Designing a minibinder against the PpiC domain of SurA

The target is the PpiC domain of the chaperone SurA from Idiomarina loihiensis.

Target sequence: QTEYRLAQILISADSNSSQAELEKAKERANTVLNLLDKGSDFADLAVRSSSGSAALDGGDLGWMTVNGMPTLFAEAVDGKSVGDVVGPIRSGIGFHILKVQD

Starting binder: SRIRRRIRFAIENFARVMIAAERAEEEAGGDDEEAEEEIRELEEFVRFEFRILLRQIRKALEEQ

Modelled complex:
Amino acid sequence: QTEYRLAQILISADSNSSQAELEKAKERANTVLNLLDKGSDFADLAVRSSSGSAALDGGDLGWMTVNGMPTLFAEAVDGKSVGDVVGPIRSGIGFHILKVQD
Amino acid sequence: SRIRRRIRFAIENFARVMIAAERAEEEAGGDDEEAEEEIRELEEFVRFEFRILLRQIRKALEEQ
Repeated sequence: QTEYRLAQILISADSNSSQAELEKAKERANTVLNLLDKGSDFADLAVRSSSGSAALDGGDLGWMTVNGMPTLFAEAVDGKSVGDVVGPIRSGIGFHILKVQD
Repeated sequence: SRIRRRIRFAIENFARVMIAAERAEEEAGGDDEEAEEEIRELEEFVRFEFRILLRQIRKALEEQ
């Protein structure tokens, strides 16, 4: 039973979003990913940019099993290592960026 | 206070996920497999986000 400790940055875009709004949200998600690639702190970006429930906690989602996470998350983190950042992941609530913290 | 802000932020996110799931259910009709997959996906997110909300509440109470 594999456990992951994940952090999240969510850029909200729901099913009512226009194509233009979705493209804008994707651009914002890619900007965050670029900043992470340049060495920006994940937790700081989550506080500044994330709409997710854990944003003010640096995006930290805590420990979870593969069965305890959404299927999209499980698929995205499969095979990833500690420190890896994954995304953007498109869902019905927006674009997700995940970090495998432990 | 910071504790109230953290909890409010988490509740607002959970509410958005619930609204998205309700809209998907309202738009579903007949045998539309794409709509059913979206509903299933959003139901997974509802359950997940509820756990994250509870985690944020627990952490806020521990910080008192």

All structures and binding effects described here are computed, and none has been measured.

What happens when the binder's phenylalanine 48, in its second helix, changes to leucine? The modelled interface improves, and this candidate becomes the running best. Phe48 lies against the target's Leu61, Met64, Met69, Pro70 and Phe73, whereas leucine keeps only Pro70. Fewer contacts do not explain a gain, but the first helix also shifts its contacts, so the smaller residue may let the binder sit differently.

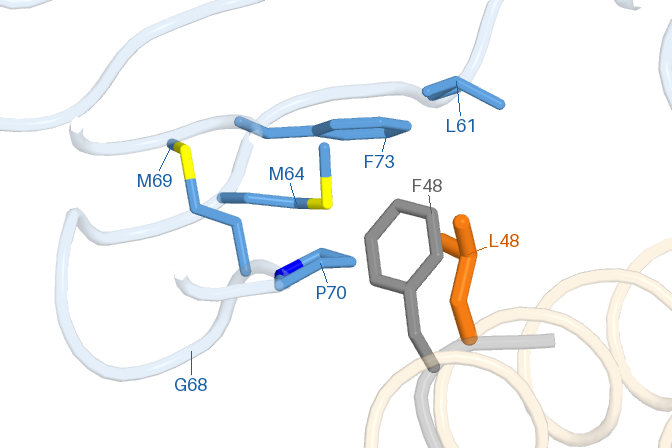
Phenylalanine 48 to leucine near the target's Met64, Pro70 and Phe73, with the old side chain gray, the new one orange and target residues blue. Only one of the repeated predictions is pictured each time, with dashes for its possible hydrogen bonds; some don't hold up in repeat predictions, and the text doesn't count them.

How does the binder fare with glutamate 44 to alanine and arginine 51 to glutamine, both in the second helix? It ranks lower. Alanine cannot make Glu44's hydrogen bonds to the target's Thr71, and glutamine gives up Arg51's contacts with the target's Leu61 backbone and Met64. Either loss could matter.

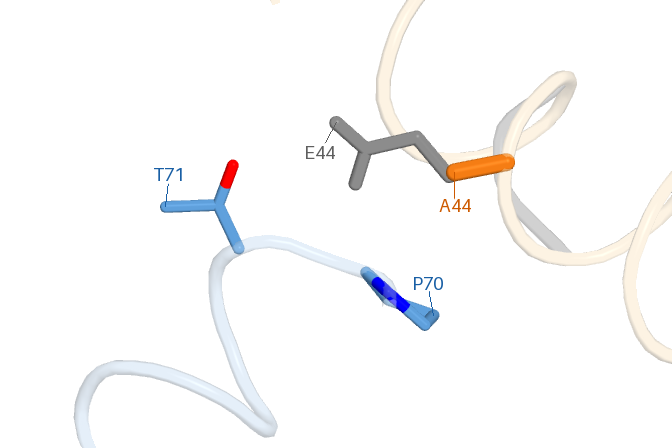
Glutamate 44 to alanine, with the target's Pro70 and Thr71.

What about alanine 20 to leucine, in the first helix? Predicted binding is stronger, and the substitution is kept. Alanine has no lasting contact, while leucine reaches the target's Asp14, probably adding a little buried surface.

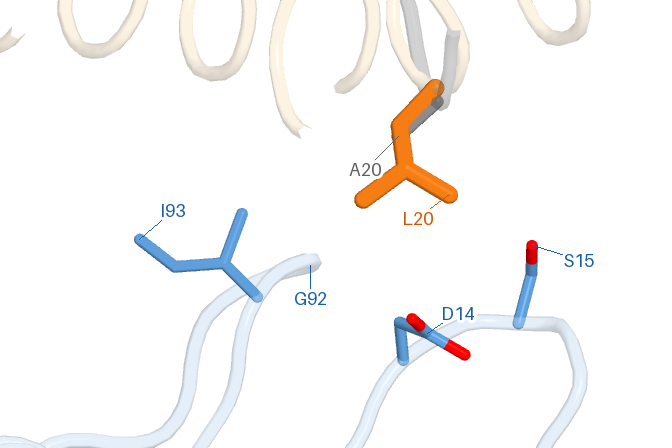
Alanine 20 to leucine, with the target's Asp14, Ser15 and Ile93.

What comes of combining arginine 5 to methionine, leucine 20 to glutamine and phenylalanine 45 to leucine? The modelled interface deteriorates. Met5 still meets the target's Leu56, and Gln20 gains hydrogen bonds to its Ser15. In the second helix, however, Phe45 rests among the target's Pro70, Phe73, Ser91, Ile93 and His96, and leucine loses Ser91 and His96. Underfilling this largely nonpolar site is a plausible cause, though not an isolated one.

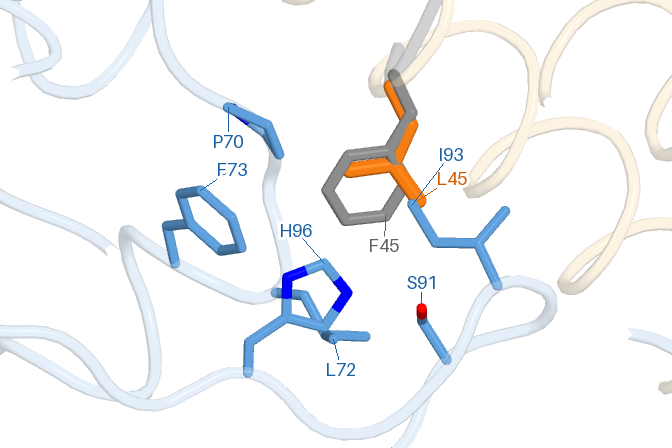
Phenylalanine 45 to leucine, with the target's Pro70, Phe73, Ser91, Ile93 and His96.

How does glutamate 44 to asparagine do on its own? It is inferior by the score. Asparagine still touches the target's Pro70 but loses the hydrogen bonds to Thr71, which suggests that it is polar enough but too short.

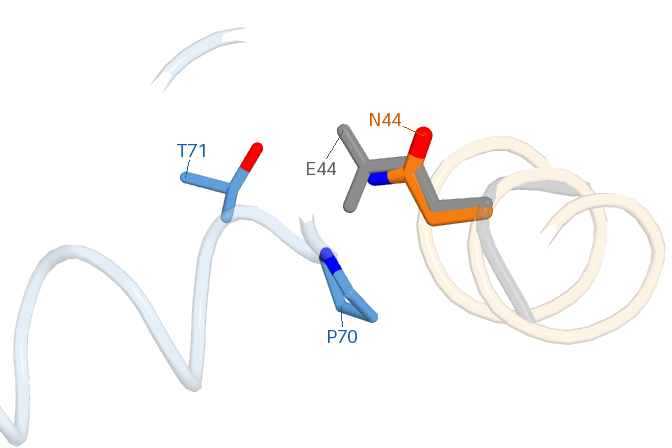
Glutamate 44 to asparagine, with the target's Pro70 and Thr71.

What is the effect of lysine 59 to proline, late in the second helix? It is predicted to impair binding. Both Lys59 and the binder's Arg55 lose their salt bridges to the target's Asp57. Proline also lacks the backbone hydrogen that a helix needs, so local distortion may contribute.

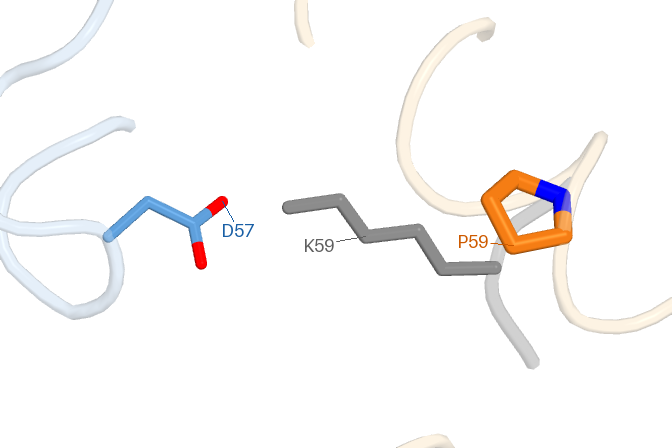
Lysine 59 to proline, with the target's Asp57.

And leucine 48 to arginine? This candidate ranks far lower, and the binder adopts a different pose. Leucine's contact with the target's Pro70 is gone, and arginine only grazes Leu61, Trp63 and Met64. A charge probably sits poorly on this hydrophobic patch.

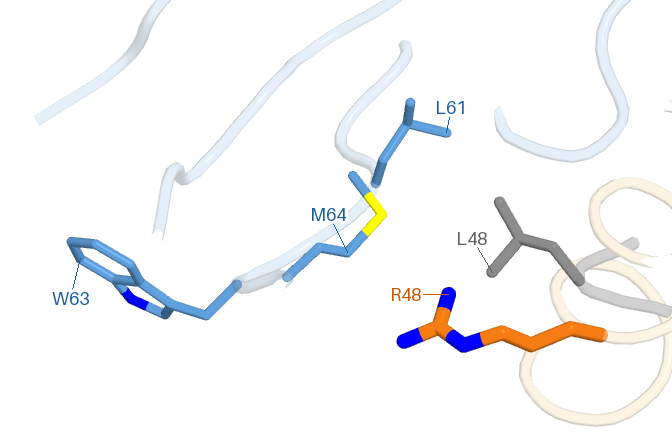
Leucine 48 to arginine, with the old binder overlaid on the new pose beside the target's Leu61, Trp63 and Met64.

What do leucine 42 to methionine and phenylalanine 45 to tyrosine do together in the second helix? Predicted binding is much weaker. Met42 keeps the target's Gly92 and adds Ile93. Tyr45 hydrogen bonds to the target's Gln8 but leaves Pro70 and Ser91. Accommodating the hydroxyl may displace the ring, although methionine could share the blame.

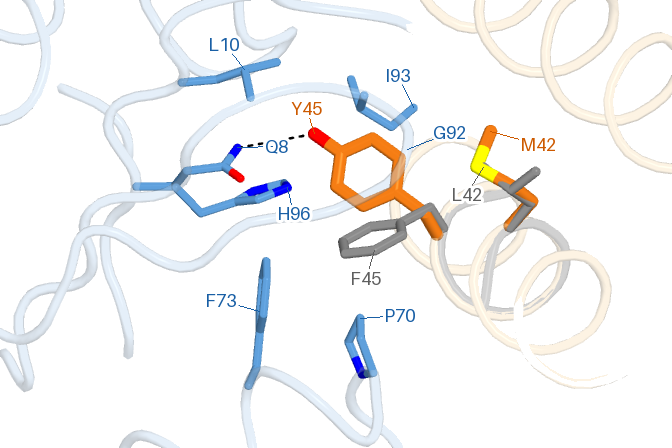
Leucine 42 to methionine and phenylalanine 45 to tyrosine, with the target's Gln8, Pro70, Gly92 and Ile93.

How do arginine 6 to tyrosine, arginine 16 to alanine and lysine 59 to arginine fare as a set? The modelled interface deteriorates sharply. Tyr6 loses arginine's contact with the target's Leu56, position 16 has no stable partner before or after, and Arg59 preserves the salt bridge to the target's Asp57. The binder's Phe9 and Asn13 also come away from the target's Ser53, so the first helix may be less well seated.

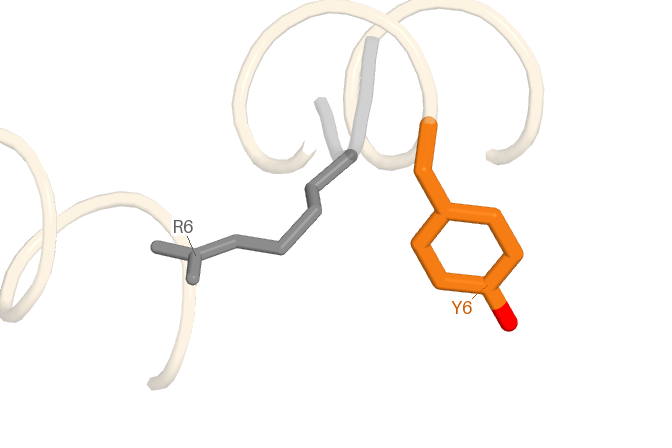
Arginine 6 to tyrosine, with the old binder overlaid on the new pose and no target residue near enough to draw.

What follows from glutamate 41 to threonine with arginine 55 to glutamine, both in the second helix? The candidate ranks lower. Glu41 touches the target's Leu72 and Ser91 and hydrogen bonds to the Gly92 backbone, while the shorter threonine merely brushes Leu72. Neutral Gln55 cannot replace arginine's salt bridges to the target's Asp57 and Asp60. Both losses could contribute.

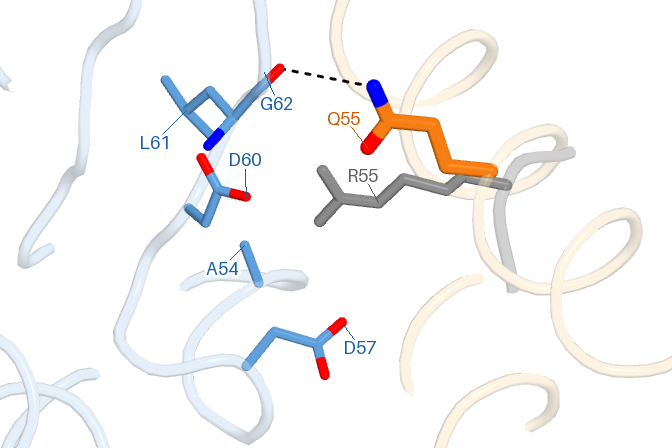
Arginine 55 to glutamine, with the target's Asp57, Asp60 and Leu61.

What about arginine 23 to glutamine in the first helix, with glutamine 56 to tyrosine in the second? The pair is superior by the score and is carried forward. Position 23 stays at the fringe, near the target's Asn16. Tyr56 retains the hydrogen bond to the target's Asp57 and also rests against it, as the binder's Arg6 now does. That added packing may outweigh the loss of Lys59's salt bridge to the same aspartate.

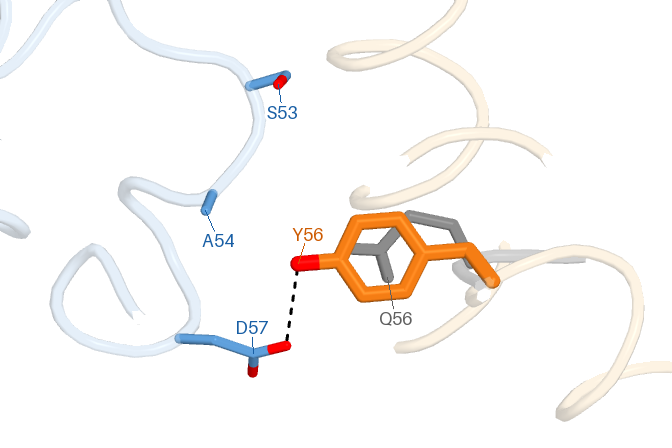
Glutamine 56 to tyrosine, with the target's Ser53, Ala54 and Asp57.

Where do phenylalanine 9 to tyrosine, isoleucine 52 to lysine and arginine 55 to alanine leave the binder? Predicted binding is far weaker. In the first helix, Tyr9 makes much more contact than phenylalanine, including hydrogen bonds to the backbone of the target's Ser50 and Ser51. In the second, Lys52 trades contact with the target's Ser53 for a hydrogen bond to its Asp60 backbone, and Ala55 abandons the Asp60 salt bridge. That lost charge pair is one possible cause.

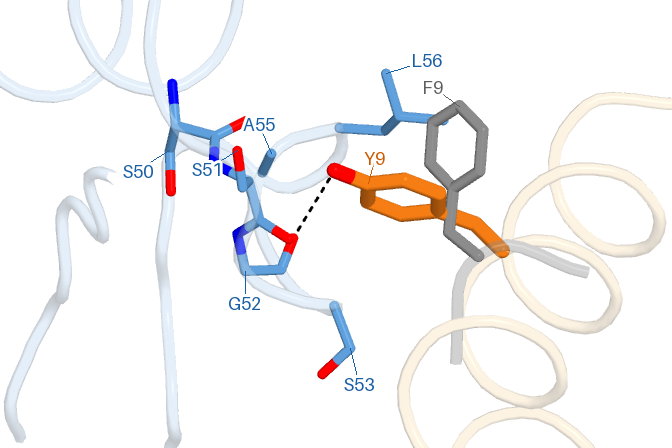
Phenylalanine 9 to tyrosine, with the target's loop from Ser50 to Leu56.

How does arginine 6 to serine perform alongside arginine 51 to asparagine? The ranking is about the same. Ser6 gives up arginine's hold on the target's Leu56 and Asp57, and Asn51 loses Leu61 and Met64. The binder's Lys59 regains Asp57, which may compensate, but neither arginine appears essential.

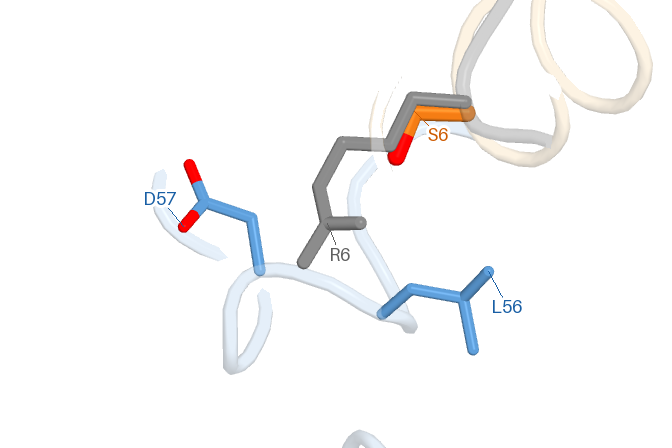
Arginine 6 to serine, with the target's Leu56 and Asp57.

What results from arginine 6 to tyrosine, phenylalanine 45 to isoleucine and isoleucine 52 to leucine? The candidate is markedly inferior by the score. Tyr6 holds the target's Leu56 but loses Asp57, and Leu52 moves from the target's Ser53 to Leu61. Ile45 retains only Ile93 from the site the ring occupied, again pointing to Phe45 without proving its role.

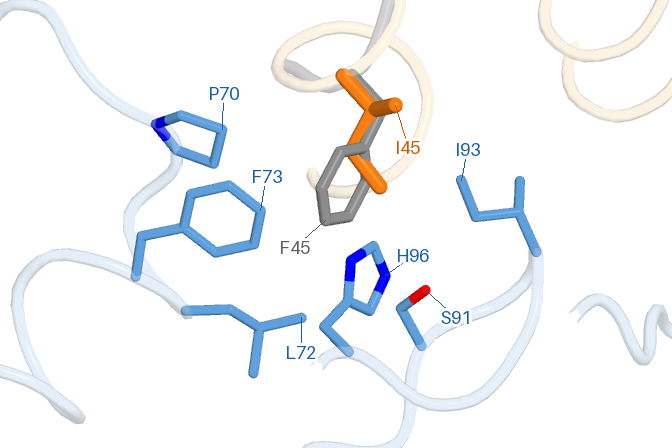
Phenylalanine 45 to isoleucine, with the target's Pro70, Phe73, Ile93 and His96.

And arginine 6 to lysine alone? Predicted binding is essentially unchanged, so arginine stays. Lysine keeps the packing against the target's Leu56 and the salt bridge to Asp57. It loses the hydrogen bond to the Leu56 backbone, which seems to matter little.

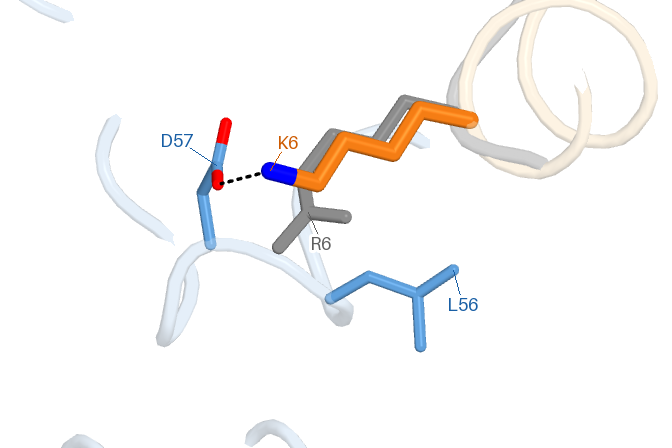
Arginine 6 to lysine, with the target's Leu56 and Asp57.

What does glutamate 44 to arginine do? It ranks about level, and the running best stands. Despite the reversed charge, arginine still touches the target's Pro70 and hydrogen bonds to Thr71, while the binder's Glu41 moves over to the Thr71 backbone. Reach and hydrogen bonding appear to count for more here than charge.

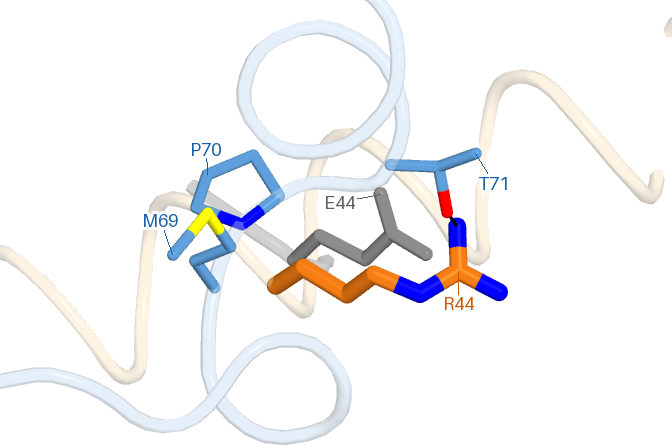
Glutamate 44 to arginine, with the target's Met69, Pro70 and Thr71.

How do phenylalanine 9 to isoleucine, arginine 16 to lysine and lysine 59 to arginine work together? They are predicted to improve binding and are kept. Phe9 only skims the target's Ser53, whereas Ile9 finds a hydrophobic partner in Leu56. Lys16 turns a glancing contact into a salt bridge with the target's Asp14, and Arg59 reaches the target's Asp57, where lysine had no lasting contact. Their individual shares cannot be separated.

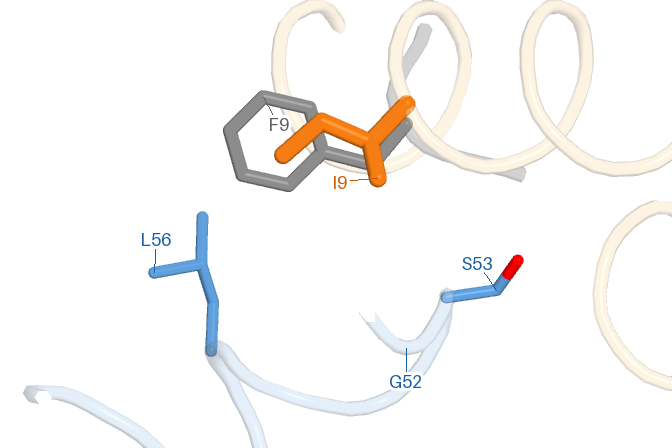
Phenylalanine 9 to isoleucine, with the target's Gly52, Ser53 and Leu56.

That candidate is the best overall, ranking far above the start with a confidently predicted interface. It carries the new binder residues Ile9, Lys16, Leu20, Gln23, Leu48, Tyr56 and Arg59.

Final binder: SRIRRRIRIAIENFAKVMILAEQAEEEAGGDDEEAEEEIRELEEFVRLEFRILLRYIRRALEEQ

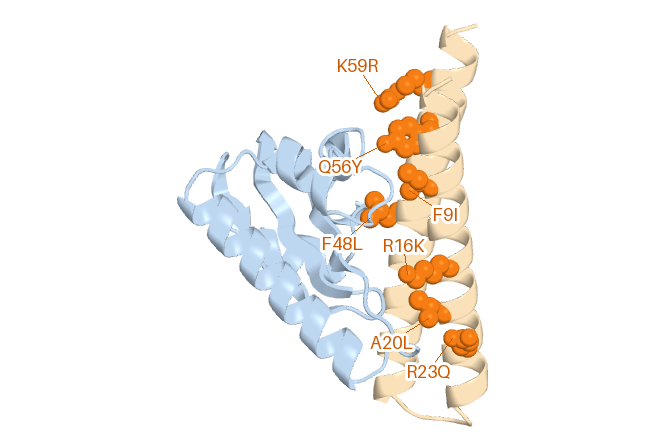
The final complex, with the target pale blue, the binder pale orange and side chains that differ from the start as orange spheres.

For this target, the predictions favor a hydrophobic center on the second helix. Binder Phe45 occupies the site around the target's Pro70, Phe73, Ile93 and His96, and every candidate replacing it ranks lower, though always with other substitutions. Beside it, position 48 prefers leucine to phenylalanine, and position 44 favors a long polar side chain that reaches the target's Thr71.

Around that center, the best design keeps binder Glu41 by the target's Gly92 and presents Arg55, Tyr56 and Arg59 to the acidic loop bearing Asp57 and Asp60. Its first helix places Ile9 against the target's Leu56, and Lys16 and Leu20 against Asp14, with only Leu20 tested alone. The predictions argue against arginine at 48, short side chains at 44 and proline at 59 and, less directly, against tyrosine at 6 or removing the positive charge at 55.